Client: The target is a thioesterase domain-containing protein.

Target sequence: MELLVNEPGNVHYTMTIRDEHLSSPGTCHGGVLAGLMDATLGAAALSLAFTAGELVSTVEFKINYLHPVRLHDHLLAHGVVEHSGKTLVVSSALITCPTRDNLVVARGLGTFNRYPATKRDFHELLFPPDTN

Starting binder: MHVIFPKSLKAHSERVMHLLALKLHLHALGRSDEEIVDAVSLVEENGMTNDEIDALGREFGDFEVEIQ

Folding the sequences together gives this model.
């Protein structure tokens, strides 16, 4: 599994479906897709909240399963922040299969609480004032 | 997990990128917010190096950080 942080609030996850992901011969378990969706939506939210020295926790997310996923499918999950407020972040994601002509196999939307990670000011650690 | 940061994010310190990667790794593993806060606190309290941060992440599963 690889995670690319393109920029805060914009991430890609990749994974390949293997035998441990199957619920039946050749068919990926819906729980695996839900886990990937949760991770993708949350990573988008966290990568943005991180810039303010914050963490996120899942309030809720929704997944729509659009097509079956099979053994050896290569999945690309793309998560983006749609809205960021003082206490809430909303992110959306698509899971596609690039090896199947970018078939959209699932989509989702999630809401996350944002809260301070530590007692220290993470923002100053992460984005120091002009150091030159 | 293999966490990749593009060169465009190098304006942040490498320590910051390793900390974010650790948080993202634990979140993807389904670890609780309390566990994530505890891990970050451990890094801060012990003044962990980037290598030590990555080693902490590997205690939970495969973990690698790449800064392009």
């Amino acid at each position: 599994m690889e995670l690319l942080v393109n920029e805060p609030g914009n991430v890609h996850y990749t994974m390949t479906i293997r035998d441990e992901h199957l619920s039946s011969p050749g068919t990926c378990h819906g729980g695996v897709l839900a886990g990937l969706m949760d991770a993708t939506l949350g990573a988008a939210a966290l990568s943005l909240a991180f810039t303010a020295g914050e963490l996120v926790s899942t309030v809720e997310f929704k997944i729509n399963y659009l097509h079956p996923v099979r053994l050896h499918d290569h999945l690309l999950a793309h998560g983006v922040v749609e809205h960021s407020g003082k206490t809430l972040v909303v992110s959306s994601a698509l899971i596609t299969c690039p090896t199947r002509d970018n078939l959209v196999v699932a989509r989702g939307l999630g809401t996350f609480n944002r809260y301070p990670a530590t007692k220290r000011d993470f923002h100053e650690l992460l984005f120091p004032p002009d150091t030159n | 997990m293999h966490v990749i940061f593009p060169k465009s994010l190098k304006a942040h310190s490498e320590r910051v990128m390793h900390l974010l990667a650790l948080k993202l790794h634990l979140h993807a593993l389904g670890r609780s917010d309390e566990e994530i806060v505890d891990a970050v606190s451990l890094v801060e309290e012990n003044g962990m190096t980037n290598d030590e941060i990555d080693a902490l992440g590997r205690e939970f599963g495969d973990f690698e950080v790449e800064i392009q």

Consultant: All structures and binding effects here are predictions rather than measurements, and they may be mistaken.

Client: The first trial combines L20→E in the binder's first helix with I36→R in its second. What happens?

Consultant: Predicted binding is reduced, so the starting design remains the current lead. L20 rests against target F50, while I36 has no steady partner. Putting charge beside that ring may be costly, but the variant cannot be placed reliably, and neither mutation can be blamed alone.

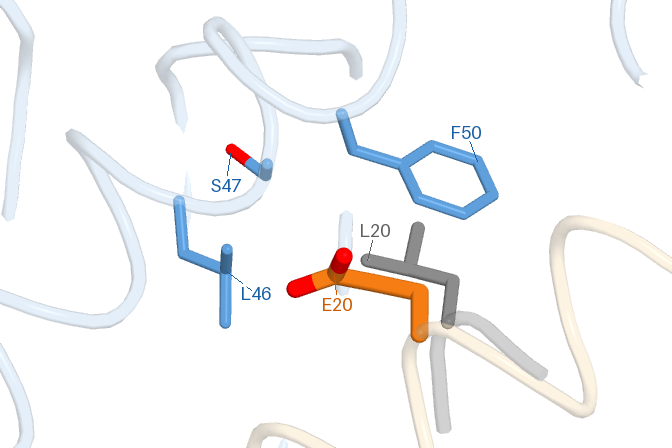
L20→E laid onto the earlier pose near target L46, S47 and F50, with the old side chain gray, the new one orange and target residues blue. Each close-up shows one of several predicted models, with close polar atoms joined by dashes; the text follows the consensus of the predictions, so the two can differ.

Client: What about E44→D, in the second helix?

Consultant: Predicted binding is unchanged, and E44 stays. The glutamate only grazes target F122. Aspartate forms a salt bridge with target R120 but also approaches the negative D121, so attraction and repulsion may cancel.

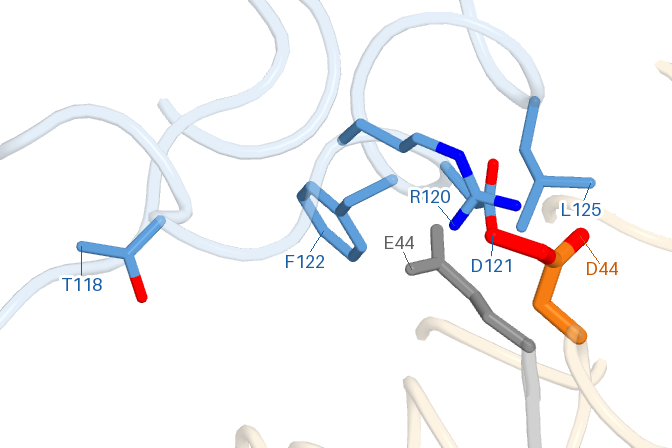
E44→D beside target R120, D121 and F122.

Client: And K23→A, in the first helix?

Consultant: Computed binding goes up sharply, making this the current lead. Lysine lies against target F50, L55 and F122, whereas alanine just brushes L46, F50 and L55. Removing a long, charged side chain from these hydrophobic surroundings probably outweighs the lost contact.

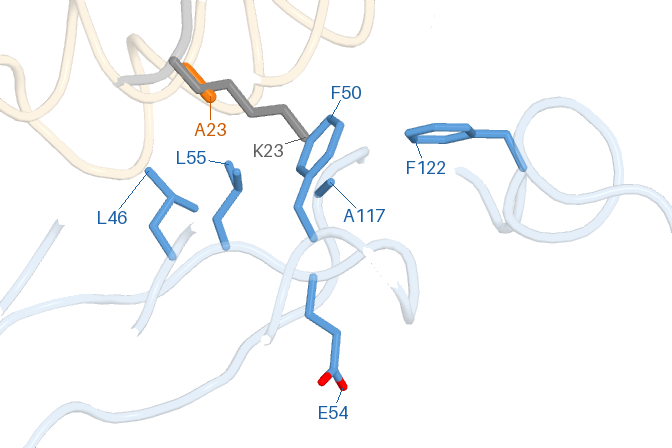
K23→A among target L46, F50, L55 and F122.

Client: How does M1→F fare, in the binder's strand?

Consultant: Predicted binding is much weaker, so methionine stays. Both side chains touch target L3 and Y13, and the contacts don't explain the drop. A rigid ring may fit less comfortably than a flexible chain.

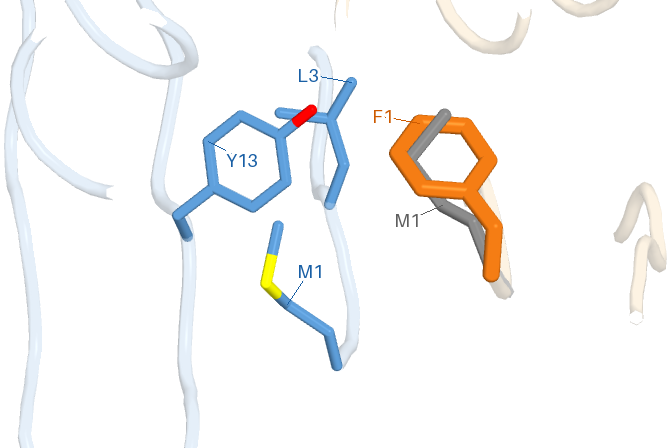
Binder M1→F near target L3 and Y13.

Client: What does L19→Y do in the first helix?

Consultant: It makes the design less likely to bind, by the model, and is dropped. Tyrosine keeps target F50 and trades L126 for L125. Meanwhile, binder H12 loses target T51 and binder V16 loses target F50, suggesting that the larger ring disturbs its neighbors.

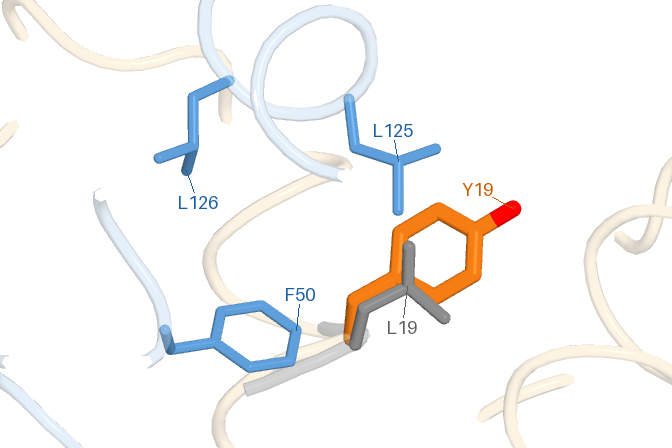
L19→Y with target F50, L125 and L126.

Client: Back in the strand, what about V3→D?

Consultant: Computed binding falls steeply, so valine is retained. It packs against target L3, while aspartate finds no stable partner. The binder shifts, its M1 leaves target L3 and Y13, and its H2 loses a backbone hydrogen bond to target M1. This hydrophobic contact seems to help seat the strand.

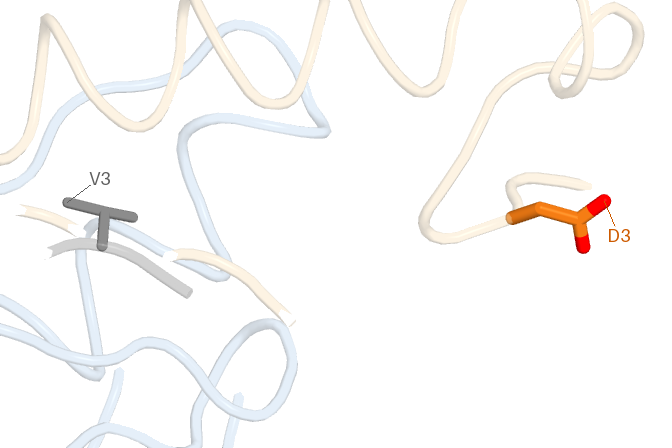
V3→D with the old binder laid onto the new pose and no target residue near enough to draw.

Client: And L20→I, in the first helix?

Consultant: Predicted binding is greatly reduced, and L20 stays. In the current lead, leucine reaches target L46, S47 and F50. Isoleucine keeps only F50, although binder V37 gains target F122. Since both residues are hydrophobic and equal in size, branching closer to the backbone probably spoils the fit.

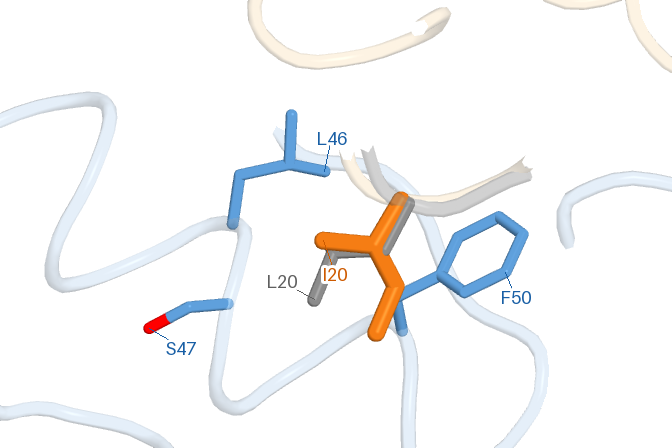
L20→I facing target L46, S47 and F50.

Client: What comes of D33→I, in the second helix?

Consultant: Predicted binding improves, and this becomes the current lead. Isoleucine keeps aspartate's contacts with target S57 and Y115 and adds L55. A nonpolar side chain plausibly suits that leucine better than a charged one.

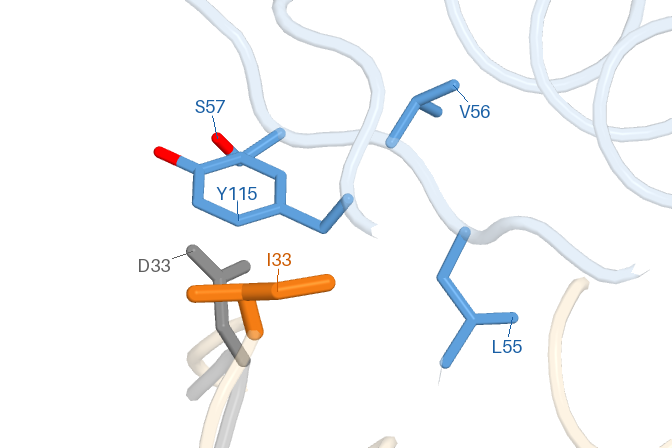
D33→I near target L55, S57 and Y115.

Client: How about V16→D, in the first helix?

Consultant: The design is more likely to bind, by the model, so the mutation is carried forward. Local contacts don't explain it: valine touches target F50 and L126, while aspartate hardly reaches F50. The benefit may arise elsewhere, as binder I33 gains target V56, V37 gains target F122, and S41 hydrogen-bonds to the backbone of target K119. However, binder L9 and V40 lose target P8 and F122, respectively.

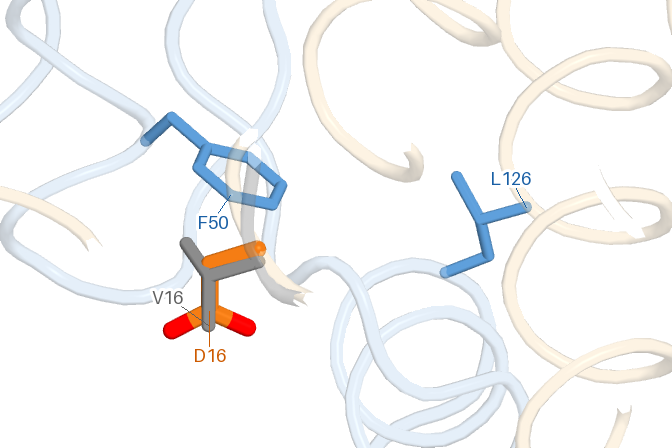
V16→D beside target F50 and L126.

Client: And E34→G, in the second helix?

Consultant: Computed binding holds level, and E34 stays. Glycine gives up the contact with target F122, and other losses include binder S41's hydrogen bond to target K119. That cautions against crediting this bond for the previous gain.

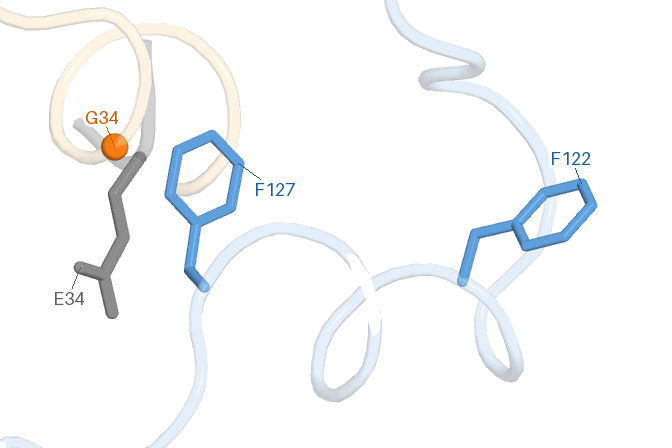
E34→G near target F122 and F127.

Client: This trial pairs H12→Y, in the loop before the first helix, with H27→F, within that helix. What is the result?

Consultant: Predicted binding is stronger, and both enter the current lead. Y12 keeps histidine's contact with target T51, adds P8 and F50, and hydrogen-bonds to the S47 backbone. F27 gives up a hydrogen bond to the backbone of target D38, keeps G42 and gains F112. Broader aromatic packing may help, but neither mutation can be credited separately.

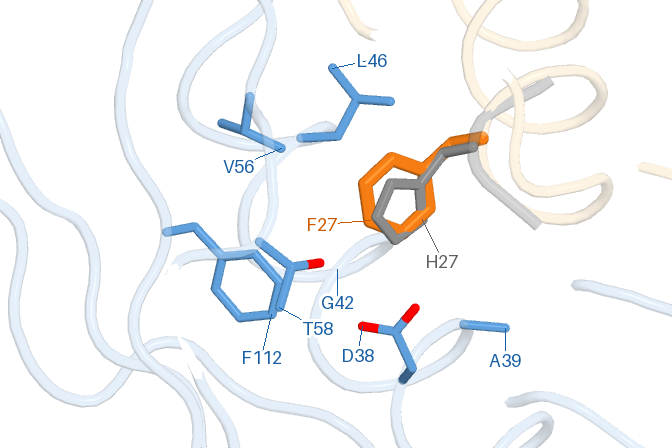
H27→F among target D38, G42 and F112.

Client: What about H2→K, in the strand?

Consultant: There is no real change in predicted binding, so histidine stays. Lysine still touches target E2 but loses the hydrogen bond to it. The backbone bonds to target M1 and L3 persist and probably matter more.

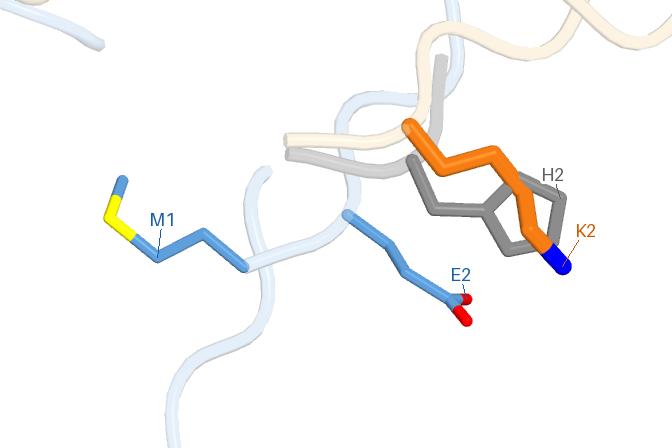
H2→K alongside target M1 and E2.

Client: And V40→M, in the second helix?

Consultant: The design is about as likely to bind, by the model, and V40 is kept. Valine sits against target A117, while methionine merely skims L55, A117 and T118. Its extra length apparently finds no snug fit.

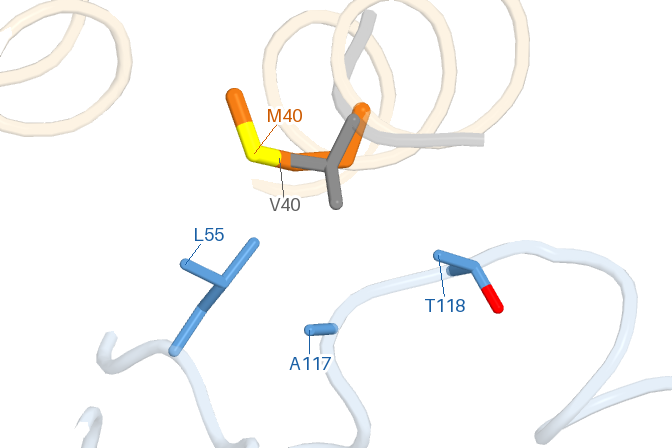
V40→M near target L55, A117 and T118.

Client: How do I4→H in the strand and P6→S in the following loop fare together?

Consultant: Predicted binding stays similar, and neither is adopted. Histidine preserves isoleucine's backbone bonds to target L3 and V5 and its packing against L4, and hydrogen-bonds to E2. Serine loses proline's contact with target L4, and binder H2 loses its own hydrogen bond to target E2. These exchanges may balance.

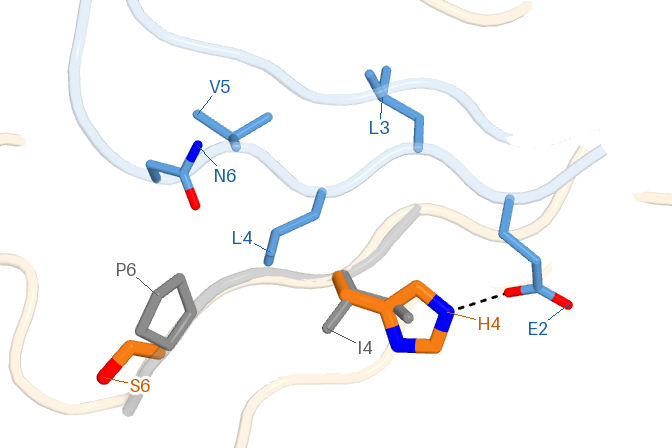
I4→H and P6→S along target E2 through N6.

Client: What does A23→V do in the first helix?

Consultant: Computed binding is essentially unchanged, so alanine stays. Valine makes firmer contact with target L46 and L55, but binder L20 loses target L46. There seems to be room for either small nonpolar residue.

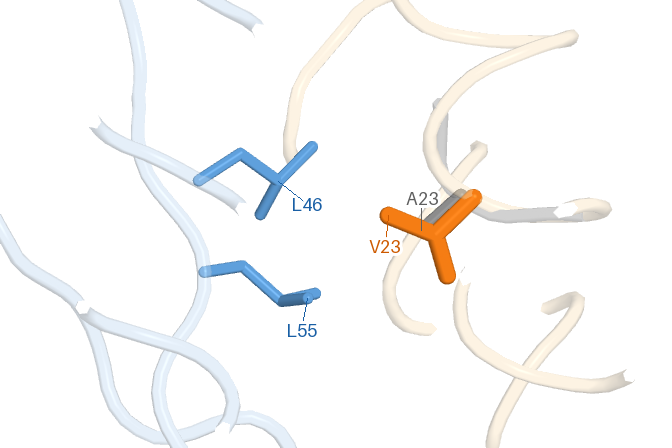
A23→V beside target L46 and L55.

Client: And F27→W with I33→Y, one in each helix?

Consultant: Predicted binding is about the same, and the current lead stands. Tryptophan keeps target G42 and F112, adds A39, V56 and S57, and hydrogen-bonds to the D38 backbone. Tyrosine keeps target L55 and Y115 and bonds to the P116 backbone. Binder Y12 loses target F50, but the contacts don't clearly explain why the additions bring no gain.

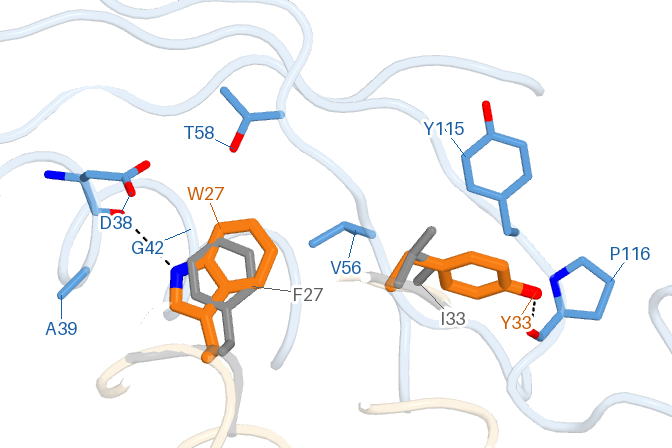
F27→W and I33→Y with target D38, G42, Y115 and P116.

Client: What about S41→Y, in the second helix?

Consultant: Computed binding stays level, and serine remains. Tyrosine still lies against target K119 but loses the hydrogen bond to its backbone, again suggesting that this bond is dispensable.

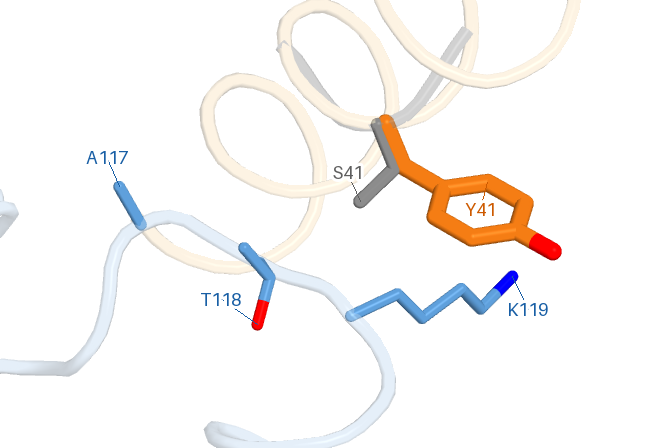
S41→Y near target A117, T118 and K119.

Client: And L24→M, in the first helix?

Consultant: Predicted binding hardly moves, so leucine stays. Methionine keeps target L3, A43 and L46 and also reaches V5 and S47. Leucine may already fill this hydrophobic patch adequately.

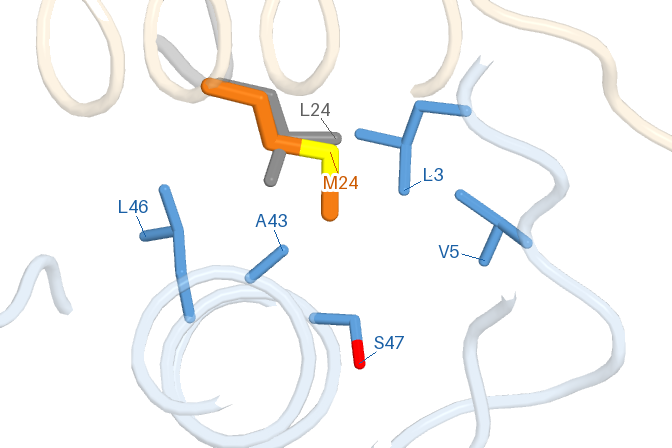
L24→M among target L3, V5, A43, L46 and S47.

Client: Which design comes out best overall?

Consultant: The one carrying H12→Y, V16→D, K23→A, H27→F and D33→I, whose predicted binding is far stronger than the starting design's.

Its sequence is: MHVIFPKSLKAYSERDMHLLALALHLFALGRSIEEIVDAVSLVEENGMTNDEIDALGREFGDFEVEIQ

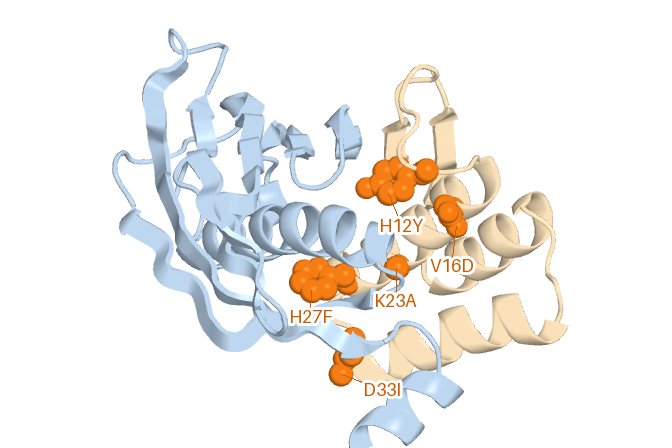
The whole final complex, with the target pale blue, the binder pale orange and side chains that differ from the start as orange spheres.

Client: So what does this target want from a binder?

Consultant: The predictions favor a strand paired with the target's backbone, alongside helices presenting well-fitted hydrophobic side chains. Binder positions 2 and 4 supply the backbone hydrogen bonds and tolerate the substitutions tried, while binder M1 and V3 cover target L3.

In the first helix, they favor leucine at 20 against target L46, S47 and F50, a small nonpolar residue at 23, and leucine or methionine at 24. In the second, position 33 prefers isoleucine to aspartate beside target L55 and Y115. Binder Y12 and F27 are favored as a pair, and aspartate is favored at 16 for less obvious reasons.

They argue against aspartate at binder position 3, lysine at 23, isoleucine at 20, and the aromatic replacements tried at 1 and 19. Extra contacts or hydrogen bonds often leave predicted binding unchanged, so matching the shape and keeping charge out of the hydrophobic contacts' center appear to matter more.